# Substitutions in a minibinder against a RelE/ParE family toxin

The target was a type II toxin-antitoxin system RelE/ParE family toxin from Blastopirellula, or possibly one domain of it.

Target sequence: MSRLRYSADAKTDLTNIAAHIAGDEPIAARRWLSKLREKCRFIASQPDIGDVREELGSDIRATALGRYVIYFRHRASGVEIVRILPGDCDPMYQQL

Starting binder sequence: MEHLYRVLTRKMAEDIRSVGDEPAARLAQQPADDPERHLREVLEKFAARTAGSSDPRVLRALERVRGLYDTYAAAAQIHRESQ

Modelled complex:
Amino acid sequence: MSRLRYSADAKTDLTNIAAHIAGDEPIAARRWLSKLREKCRFIASQPDIGDVREELGSDIRATALGRYVIYFRHRASGVEIVRILPGDCDPMYQQL
Amino acid sequence: MEHLYRVLTRKMAEDIRSVGDEPAARLAQQPADDPERHLREVLEKFAARTAGSSDPRVLRALERVRGLYDTYAAAAQIHRESQ
């Protein structure tokens, strides 16, 4: 079974996004977290999904979730979610 | 998690006060050592105090408060997943 894990930075990213959404509409924050988990499980089940972004690091791939981009990499036994950033954010200026 | 917790406690207190349950609203704003347990206790107290109500405003407030707890629980669960 492919494993799914979140890096420390990705956990911080998703929590901050959820807090931002919850400031306006808490039900939307819960829904977003559910969609995030579904997308991440899908990524873990489909190892070739997403666009290769080797300029950001070894084995980095990216795919969209609404206005956010999920950055992930394959590990020997699954997928690691590396960062979750707004789509208008330039990842070259973020620490991946 | 601390920022999310602060937002959620504030929103819980607002929703609870909107239907006049001051004891449950005060519980939402009390300091606590365990955020997930604290939010669950607020939900449970509010649900118990509103048990049997058919007032649509109370029912909507309860659903909103449950959603706030579920939001924290979902984020906490992701933090616990280490696979």

All structures and binding effects described here were predicted by computation and are not experimental findings.

## Round 1: valine in place of His3, proline in place of Glu81

In the starting design, the first baseline, the binder's His3 lay against the target's Ala19, and its Glu81 formed a salt bridge with the target's Arg37. With these substitutions, the binder's predicted hold loosened. Val3 only grazed the target's Asn16 and Ala19, and Pro81 made no lasting contact. Losing the salt bridge or putting proline in a helix could have contributed, as could the smaller residue at position 3.

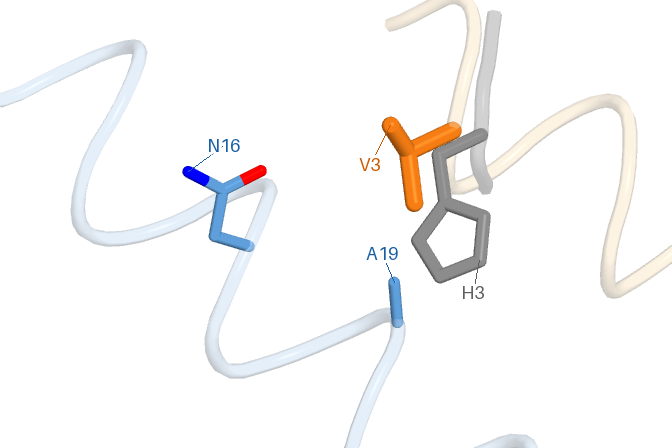
Valine (orange) in place of His3 (gray), with the target's Asn16 and Ala19 (blue). Throughout, dashed lines are the polar contacts of just the one model drawn; a bond that most other predictions lack is treated as absent in the text.

## Round 2: aspartate in place of Ala74, isoleucine in place of Ser82

The binder's Ala74 rested on the target's Leu33, and its Ser82 brushed the target's Arg5. The pair was predicted to strongly disfavor complex formation. Asp74 and the binder's Asp70 both formed salt bridges with the target's Arg30, and Ile82 leaned on Arg5, but the binder's Thr71 left the target's Ala29. The new bridges may not have repaid the cost of placing a charge beside nonpolar Leu33.

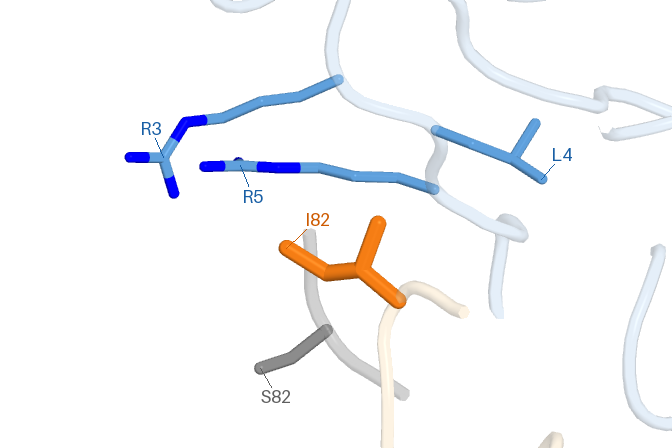
Isoleucine in place of Ser82, with the target's Arg3, Leu4 and Arg5.

## Round 3: tyrosine in place of Met1, phenylalanine in place of Leu4

Both original binder residues touched the target's Thr15, and Leu4 also covered its Ala18 and Ala19. According to the prediction, this variant bound worse than the baseline. Both rings reached Thr15, but Phe4 kept only Ala19 of the alanines. The binder's Arg64 gained contacts with the target's Asp24 and Pro26, while its Lys11 lost a hydrogen bond to the target's Gly23 backbone. The rings may have shifted the binder's first helix.

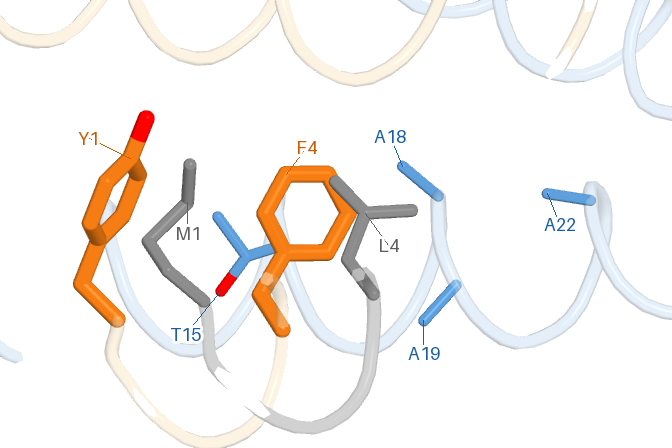
Tyrosine in place of Met1 and phenylalanine in place of Leu4, with the target's Thr15, Ala18, Ala19 and Ala22.

## Round 4: valine in place of Leu68, tryptophan in place of Gln83

The binder's Leu68 sat against the target's Pro26, and its terminal Gln83 skimmed the target's Arg3. After these substitutions, predicted affinity was about the same, and the baseline stood. Val68 kept Pro26, joined by the binder's Leu8, while Trp83 lay on the target's Leu4. Small gains and losses may have cancelled.

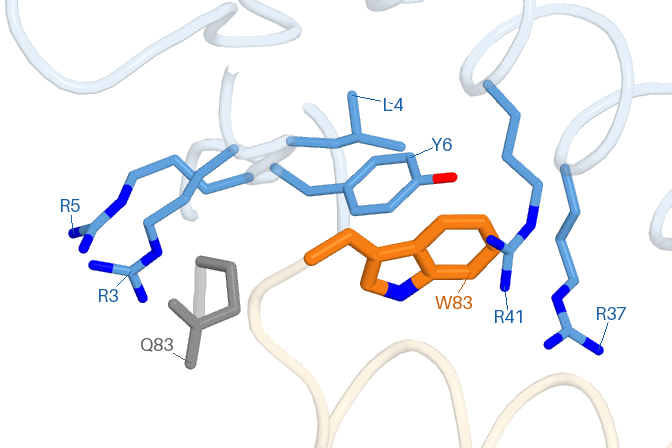
Tryptophan in place of Gln83, with the target's Arg3 to Tyr6, Arg37 and Arg41.

## Round 5: arginine in place of Lys11

The binder's Lys11 hydrogen-bonded to the target's Gly23 backbone and lay against Gly23 and Pro26. With arginine, the modelled hold was essentially unchanged, so lysine stayed. Arg11 kept the hydrogen bond without the packing, suggesting that this packing mattered little.

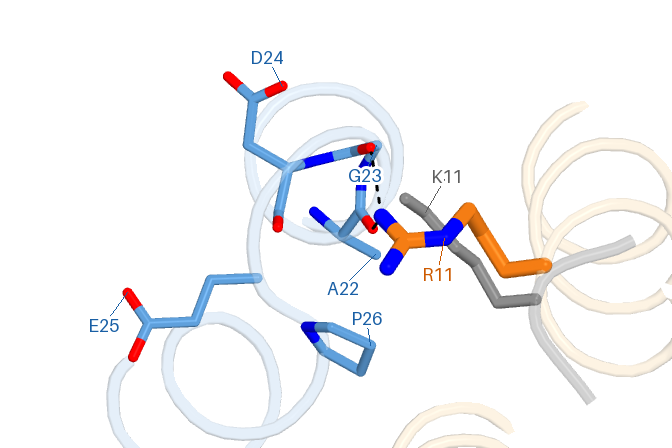
Arginine in place of Lys11, with the target's Ala22 to Pro26.

## Round 6: isoleucine in place of Val7

The binder's Val7 touched the target's Ala22. Isoleucine was predicted to leave complex formation largely unaffected and was not retained. It met the target's Ala19 instead, apparently trading one small nonpolar contact for another.

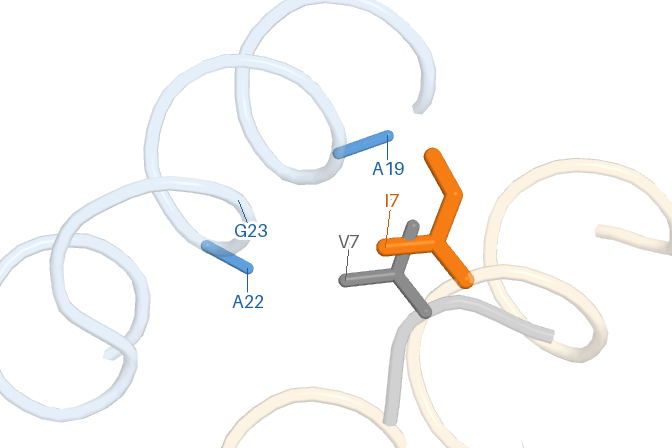
Isoleucine in place of Val7, with the target's Ala19, Ala22 and Gly23.

## Round 7: glutamine in place of Ile78

The binder's Ile78 nestled among the target's Tyr6, Leu14 and Arg37. In the prediction, the glutamine variant bound far worse than the baseline. Gln78 reached Leu14, Leu33 and Arg37 but lost Tyr6. This largely hydrophobic site probably suited a polar amide poorly, since burying one sacrifices its hydrogen bonds to water.

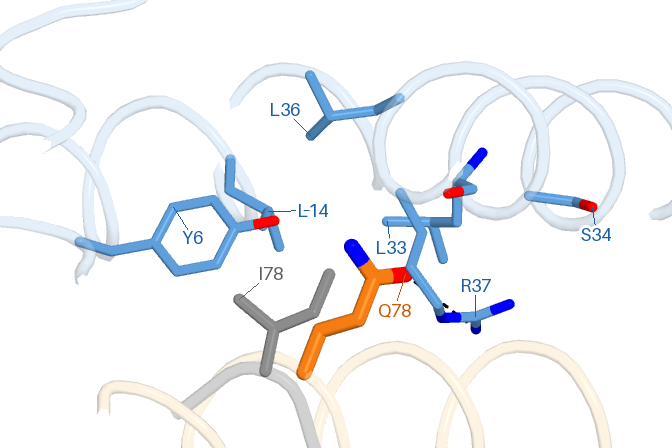
Glutamine in place of Ile78, with the target's Tyr6, Leu14, Leu33, Ser34, Leu36 and Arg37.

## Round 8: alanine in place of Met1, tyrosine in place of Leu4

The binder's Met1 touched the target's Thr15, and its Leu4 spanned Thr15, Ala18 and Ala19. After these substitutions, computed affinity was much lower. Ala1 had no stable partner, while Tyr4 kept leucine's neighbors. The lost methionine contact or a poorly fitting ring could have been responsible.

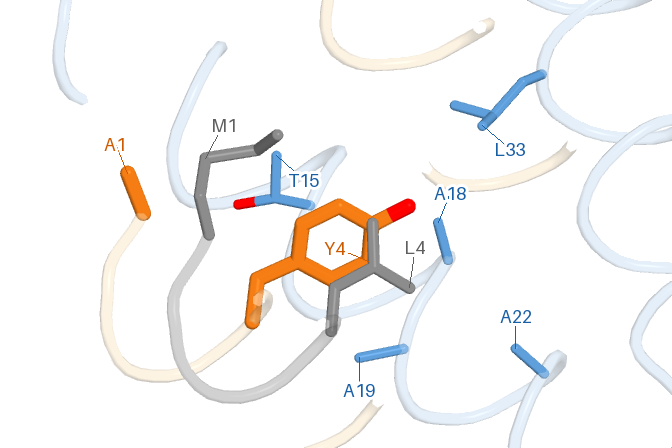
Alanine in place of Met1 and tyrosine in place of Leu4, with the target's Thr15, Ala18, Ala19, Ala22 and Leu33.

## Round 9: lysine in place of Leu4, leucine in place of Ala75

The binder's Leu4 covered the target's Thr15, Ala18 and Ala19, while its Ala75 just reached the target's Leu33. With this pair, the predicted hold weakened. Lys4 retained only Thr15, whereas Leu75 met the target's Leu14, Thr15, Ala18 and Leu33. The binder's Arg64 reached the target's Pro26, but its Lys11 lost the Gly23 hydrogen bond and its Thr71 left Ala29. A charge may have suited the alanines poorly, or the added bulk may have displaced the binder.

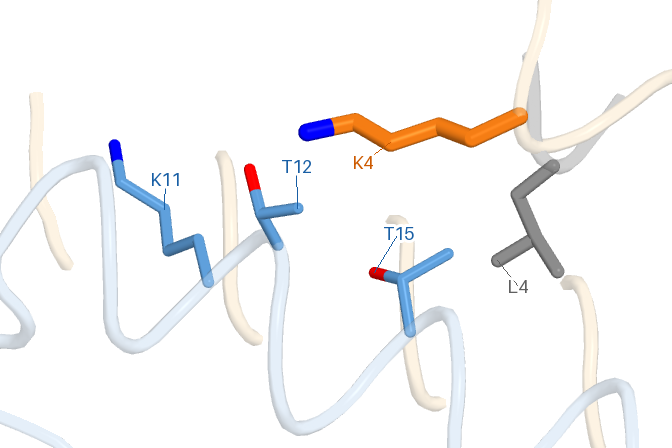
Lysine in place of Leu4, with the old binder overlaid on the new pose and the target's Lys11, Thr12 and Thr15.

## Round 10: arginine in place of Glu63, valine in place of Thr71

The binder's Glu63 had no regular target partner. Its Thr71 hydrogen-bonded to the target's Pro26 backbone and touched Ala29 and Arg30. The pair was predicted to favor complex formation and became the baseline. Val71 kept Ala29 and Arg30 without the hydrogen bond, and Arg63 stayed clear of the target. The binder's Arg64 gained a hydrogen bond to the target's Asp24 backbone and contact with Pro26. Valine, shaped like threonine but nonpolar, may have been easier to bury, though an indirect effect of Arg63 remained possible.

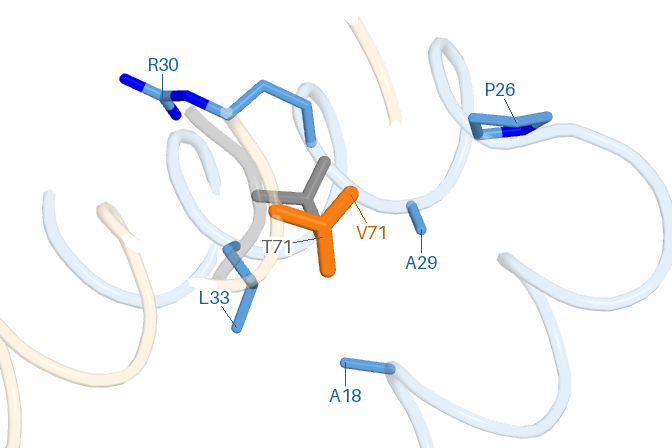
Valine in place of Thr71, with the target's Ala18, Pro26, Ala29, Arg30 and Leu33.

## Round 11: tyrosine in place of Ser82

In the new baseline, the binder's Ser82 lay against the target's Tyr6 and hydrogen-bonded to its backbone. According to the prediction, the tyrosine variant bound far worse. Tyr82 merely skirted the target's Arg5, Tyr6 and Lys11, and the binder's Arg64 lost its bond to Asp24. The ring was probably too large to approach the strand as serine had.

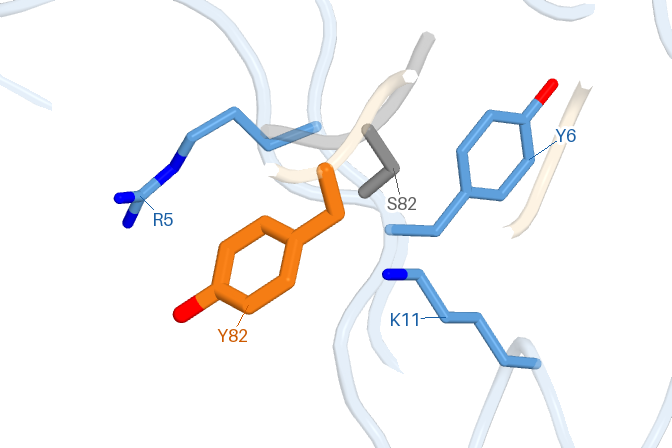
Tyrosine in place of Ser82, with the target's Arg5, Tyr6 and Lys11.

## Round 12: aspartate in place of Glu81, tyrosine in place of Ser82

The binder's Glu81 paired with the target's Arg37, and its Ser82 bonded to the target's Tyr6 backbone. After these substitutions, predicted affinity was lower. Asp81 preserved the salt bridge, but Tyr82 found no consistent partner, and the binder's Arg64 again lost its Asp24 bond. Given round 11, tyrosine was the likelier cause.

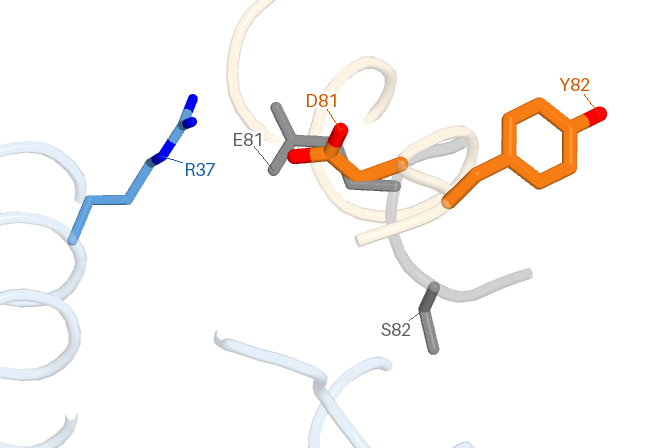
Aspartate in place of Glu81 and tyrosine in place of Ser82, with the old binder overlaid on the new pose and the target's Arg37.

## Round 13: tyrosine in place of Leu4, serine in place of Glu81

The binder's Leu4 now rested on the target's Ala19, and its Glu81 still paired with Arg37. With these substitutions, the modelled hold loosened sharply. Tyr4 spread over the target's Thr15, Ala18 and Ala19, and the binder's His79 reached Thr15, but Ser81 lost the salt bridge. The binder's Val7, Ala74 and Ser82 also lost their respective links to Ala19, Leu33 and the Tyr6 backbone. Either substitution could have unsettled the pose.

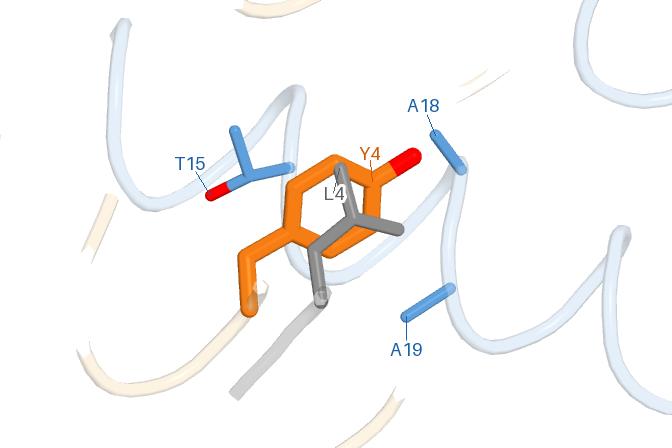
Tyrosine in place of Leu4, with the target's Thr15, Ala18 and Ala19.

## Round 14: arginine in place of Ala75

The binder's Ala75 lightly contacted the target's Thr15 and Leu33. Arginine was predicted to disfavor complex formation. It lay along the target's Leu14 and hydrogen-bonded to Thr15. The binder's Val71 gained the target's Ala22, but its His79 left the target's Lys11. As with leucine in round 9, a larger residue here may have crowded the interface.

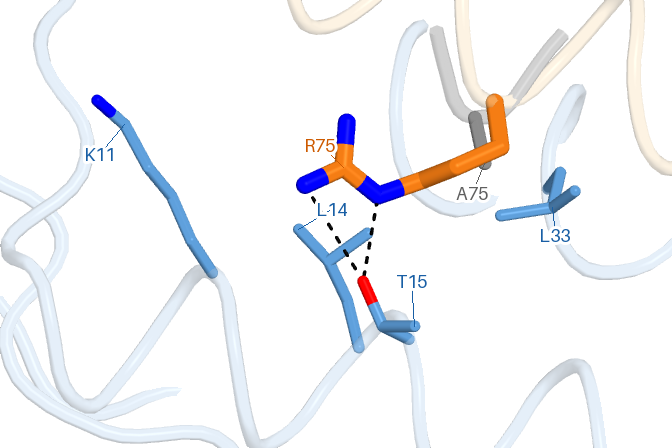
Arginine in place of Ala75, with the target's Lys11, Leu14, Thr15 and Leu33.

## Round 15: arginine in place of Lys11, serine in place of Ala74

The binder's Lys11 touched and hydrogen-bonded to the target's Gly23, and its Ala74 sat against the target's Arg30 and Leu33. The variant was predicted to bind worse than the baseline. Arg11 kept the hydrogen bond, but Ser74 only brushed Leu33. The binder's Val7 left Ala19, and its Arg64 lost the Asp24 bond. Arginine alone had been neutral on the earlier baseline, which pointed tentatively to the polar serine.

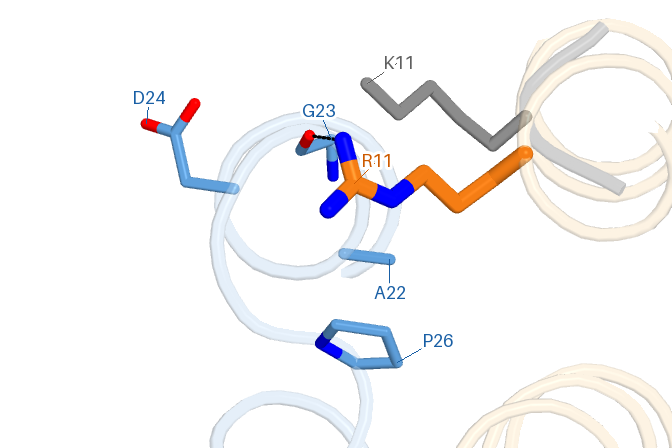
Arginine in place of Lys11, with the target's Ala22, Gly23, Asp24 and Pro26.

## Round 16: glutamate in place of Val71, phenylalanine in place of Ala74

The binder's Val71 and Ala74 together covered the target's Ala29, Arg30 and Leu33. After these substitutions, predicted affinity was far lower. The modelled arrangement was too uncertain to assign contacts. A charge and a large ring may both have been hard to accommodate between closely apposed helices.

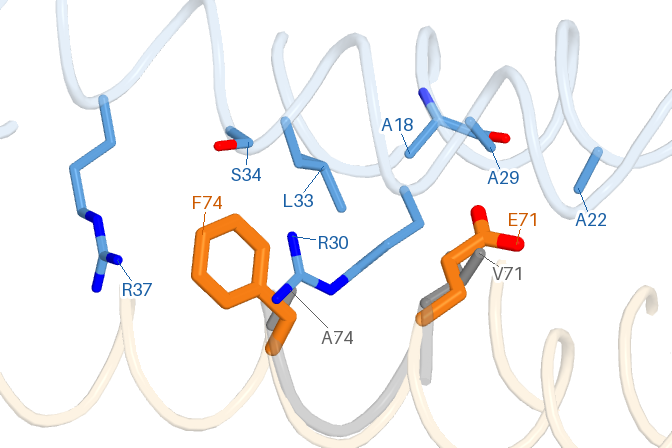
Glutamate in place of Val71 and phenylalanine in place of Ala74, with target residues including Ala29, Arg30 and Leu33.

## Round 17: phenylalanine in place of Leu68

The binder's Leu68 lay against the target's Pro26. With phenylalanine, the predicted hold tightened, and this variant became the baseline. The partner was still Pro26, so the gain probably came from fit, as aromatic faces stack well on proline rings.

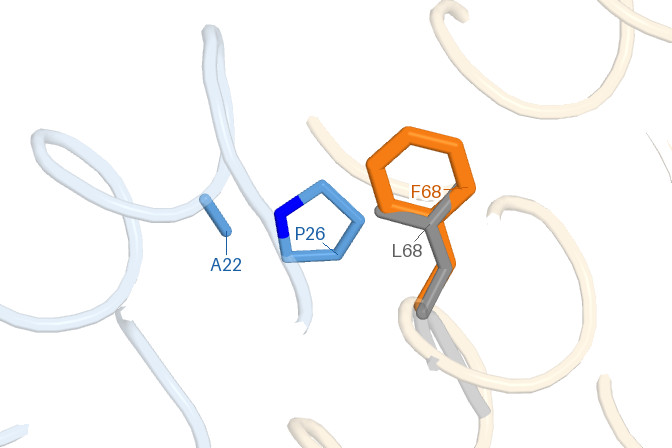
Phenylalanine in place of Leu68, with the target's Ala22 and Pro26.

## Round 18: histidine in place of Lys11, arginine in place of Gln77

The binder's Lys11 touched the target's Gly23 and bonded to its backbone, while its Gln77 grazed the target's Arg37. The pair was predicted to favor complex formation and was carried forward. His11 touched Gly23 without the hydrogen bond, and Arg77 lay against Arg37 despite their like charges. The binder's Ile78 gained the target's Arg37 and lost Leu14, while its Gln83 met the target's Arg3 and formed a backbone-to-backbone hydrogen bond with the target's Leu4. A better-seated tail might explain the gain, but neither substitution could be credited alone.

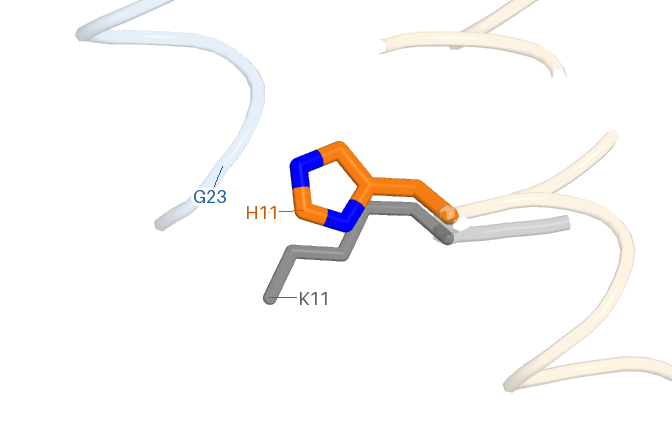
Histidine in place of Lys11, with the target's Gly23.

## Round 19: glutamate in place of Asp70, threonine in place of Ile78

The binder's Asp70 touched the target's Arg30, and its Ile78 touched the target's Tyr6 and Arg37. According to the prediction, this variant bound far worse than the baseline. Glu70 kept Arg30, and Thr78 kept both partners and added Leu14, though the binder's Gln83 left Arg3. The contacts explained little, but round 7 suggested that polarity at position 78 was costly.

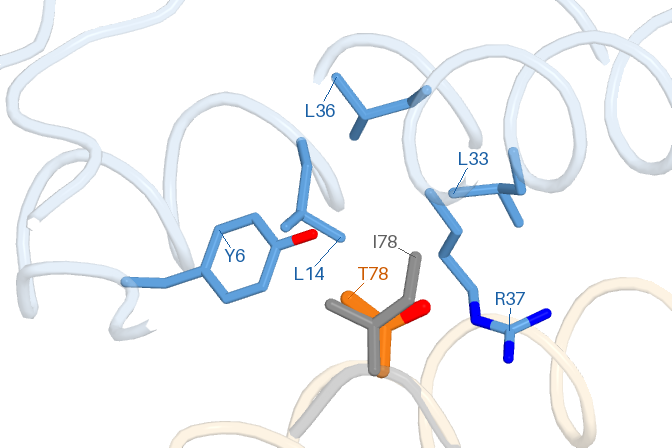
Threonine in place of Ile78, with the target's Tyr6, Leu14, Leu33, Leu36 and Arg37.

## The final design and what the predictions favored

The best design came from round 18 and carried His11, Arg63, Phe68, Val71 and Arg77. It was predicted to bind far better than the starting design, with a confidently modelled interface.

Final binder sequence: MEHLYRVLTRHMAEDIRSVGDEPAARLAQQPADDPERHLREVLEKFAARTAGSSDPRVLRALRRVRGFYDVYAAAARIHRESQ

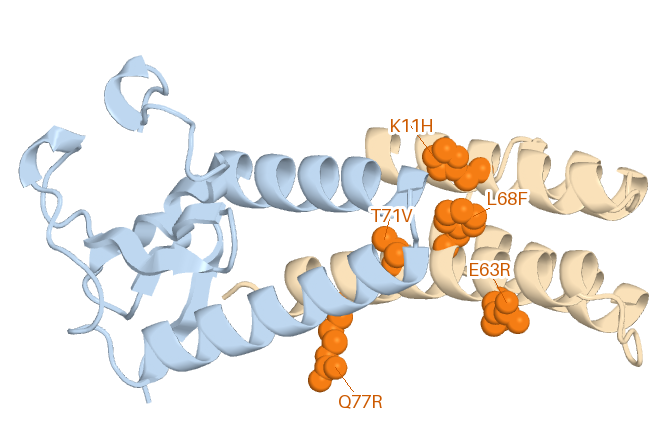
The final complex, with the target in pale blue, the binder in pale orange and side chains that differ from the start as orange spheres.

The predictions favored a largely nonpolar face on the binder's fourth helix: an aromatic residue at 68 against the target's Pro26, valine at 71 and alanine at 74 along the target's Ala29, Arg30 and Leu33, a small residue at 75, and isoleucine at 78 beside the target's Tyr6. Near the tail, they favored an acid at 81 for the target's Arg37 and a small serine at 82 for its Tyr6 backbone. On the first helix, leucine at 4 suited the target's Thr15, Ala18 and Ala19, while positions 7 and 11 tolerated conservative changes.

The evidence for positions 4, 71, 74 and 81 came only from paired substitutions, as did that for His11, Arg63 and Arg77. The predictions argued against polar residues at 74 or 78, bulk at 75 or 82, rings or lysine at 4, and removal of the acid at 81, even when the variant gained new contacts.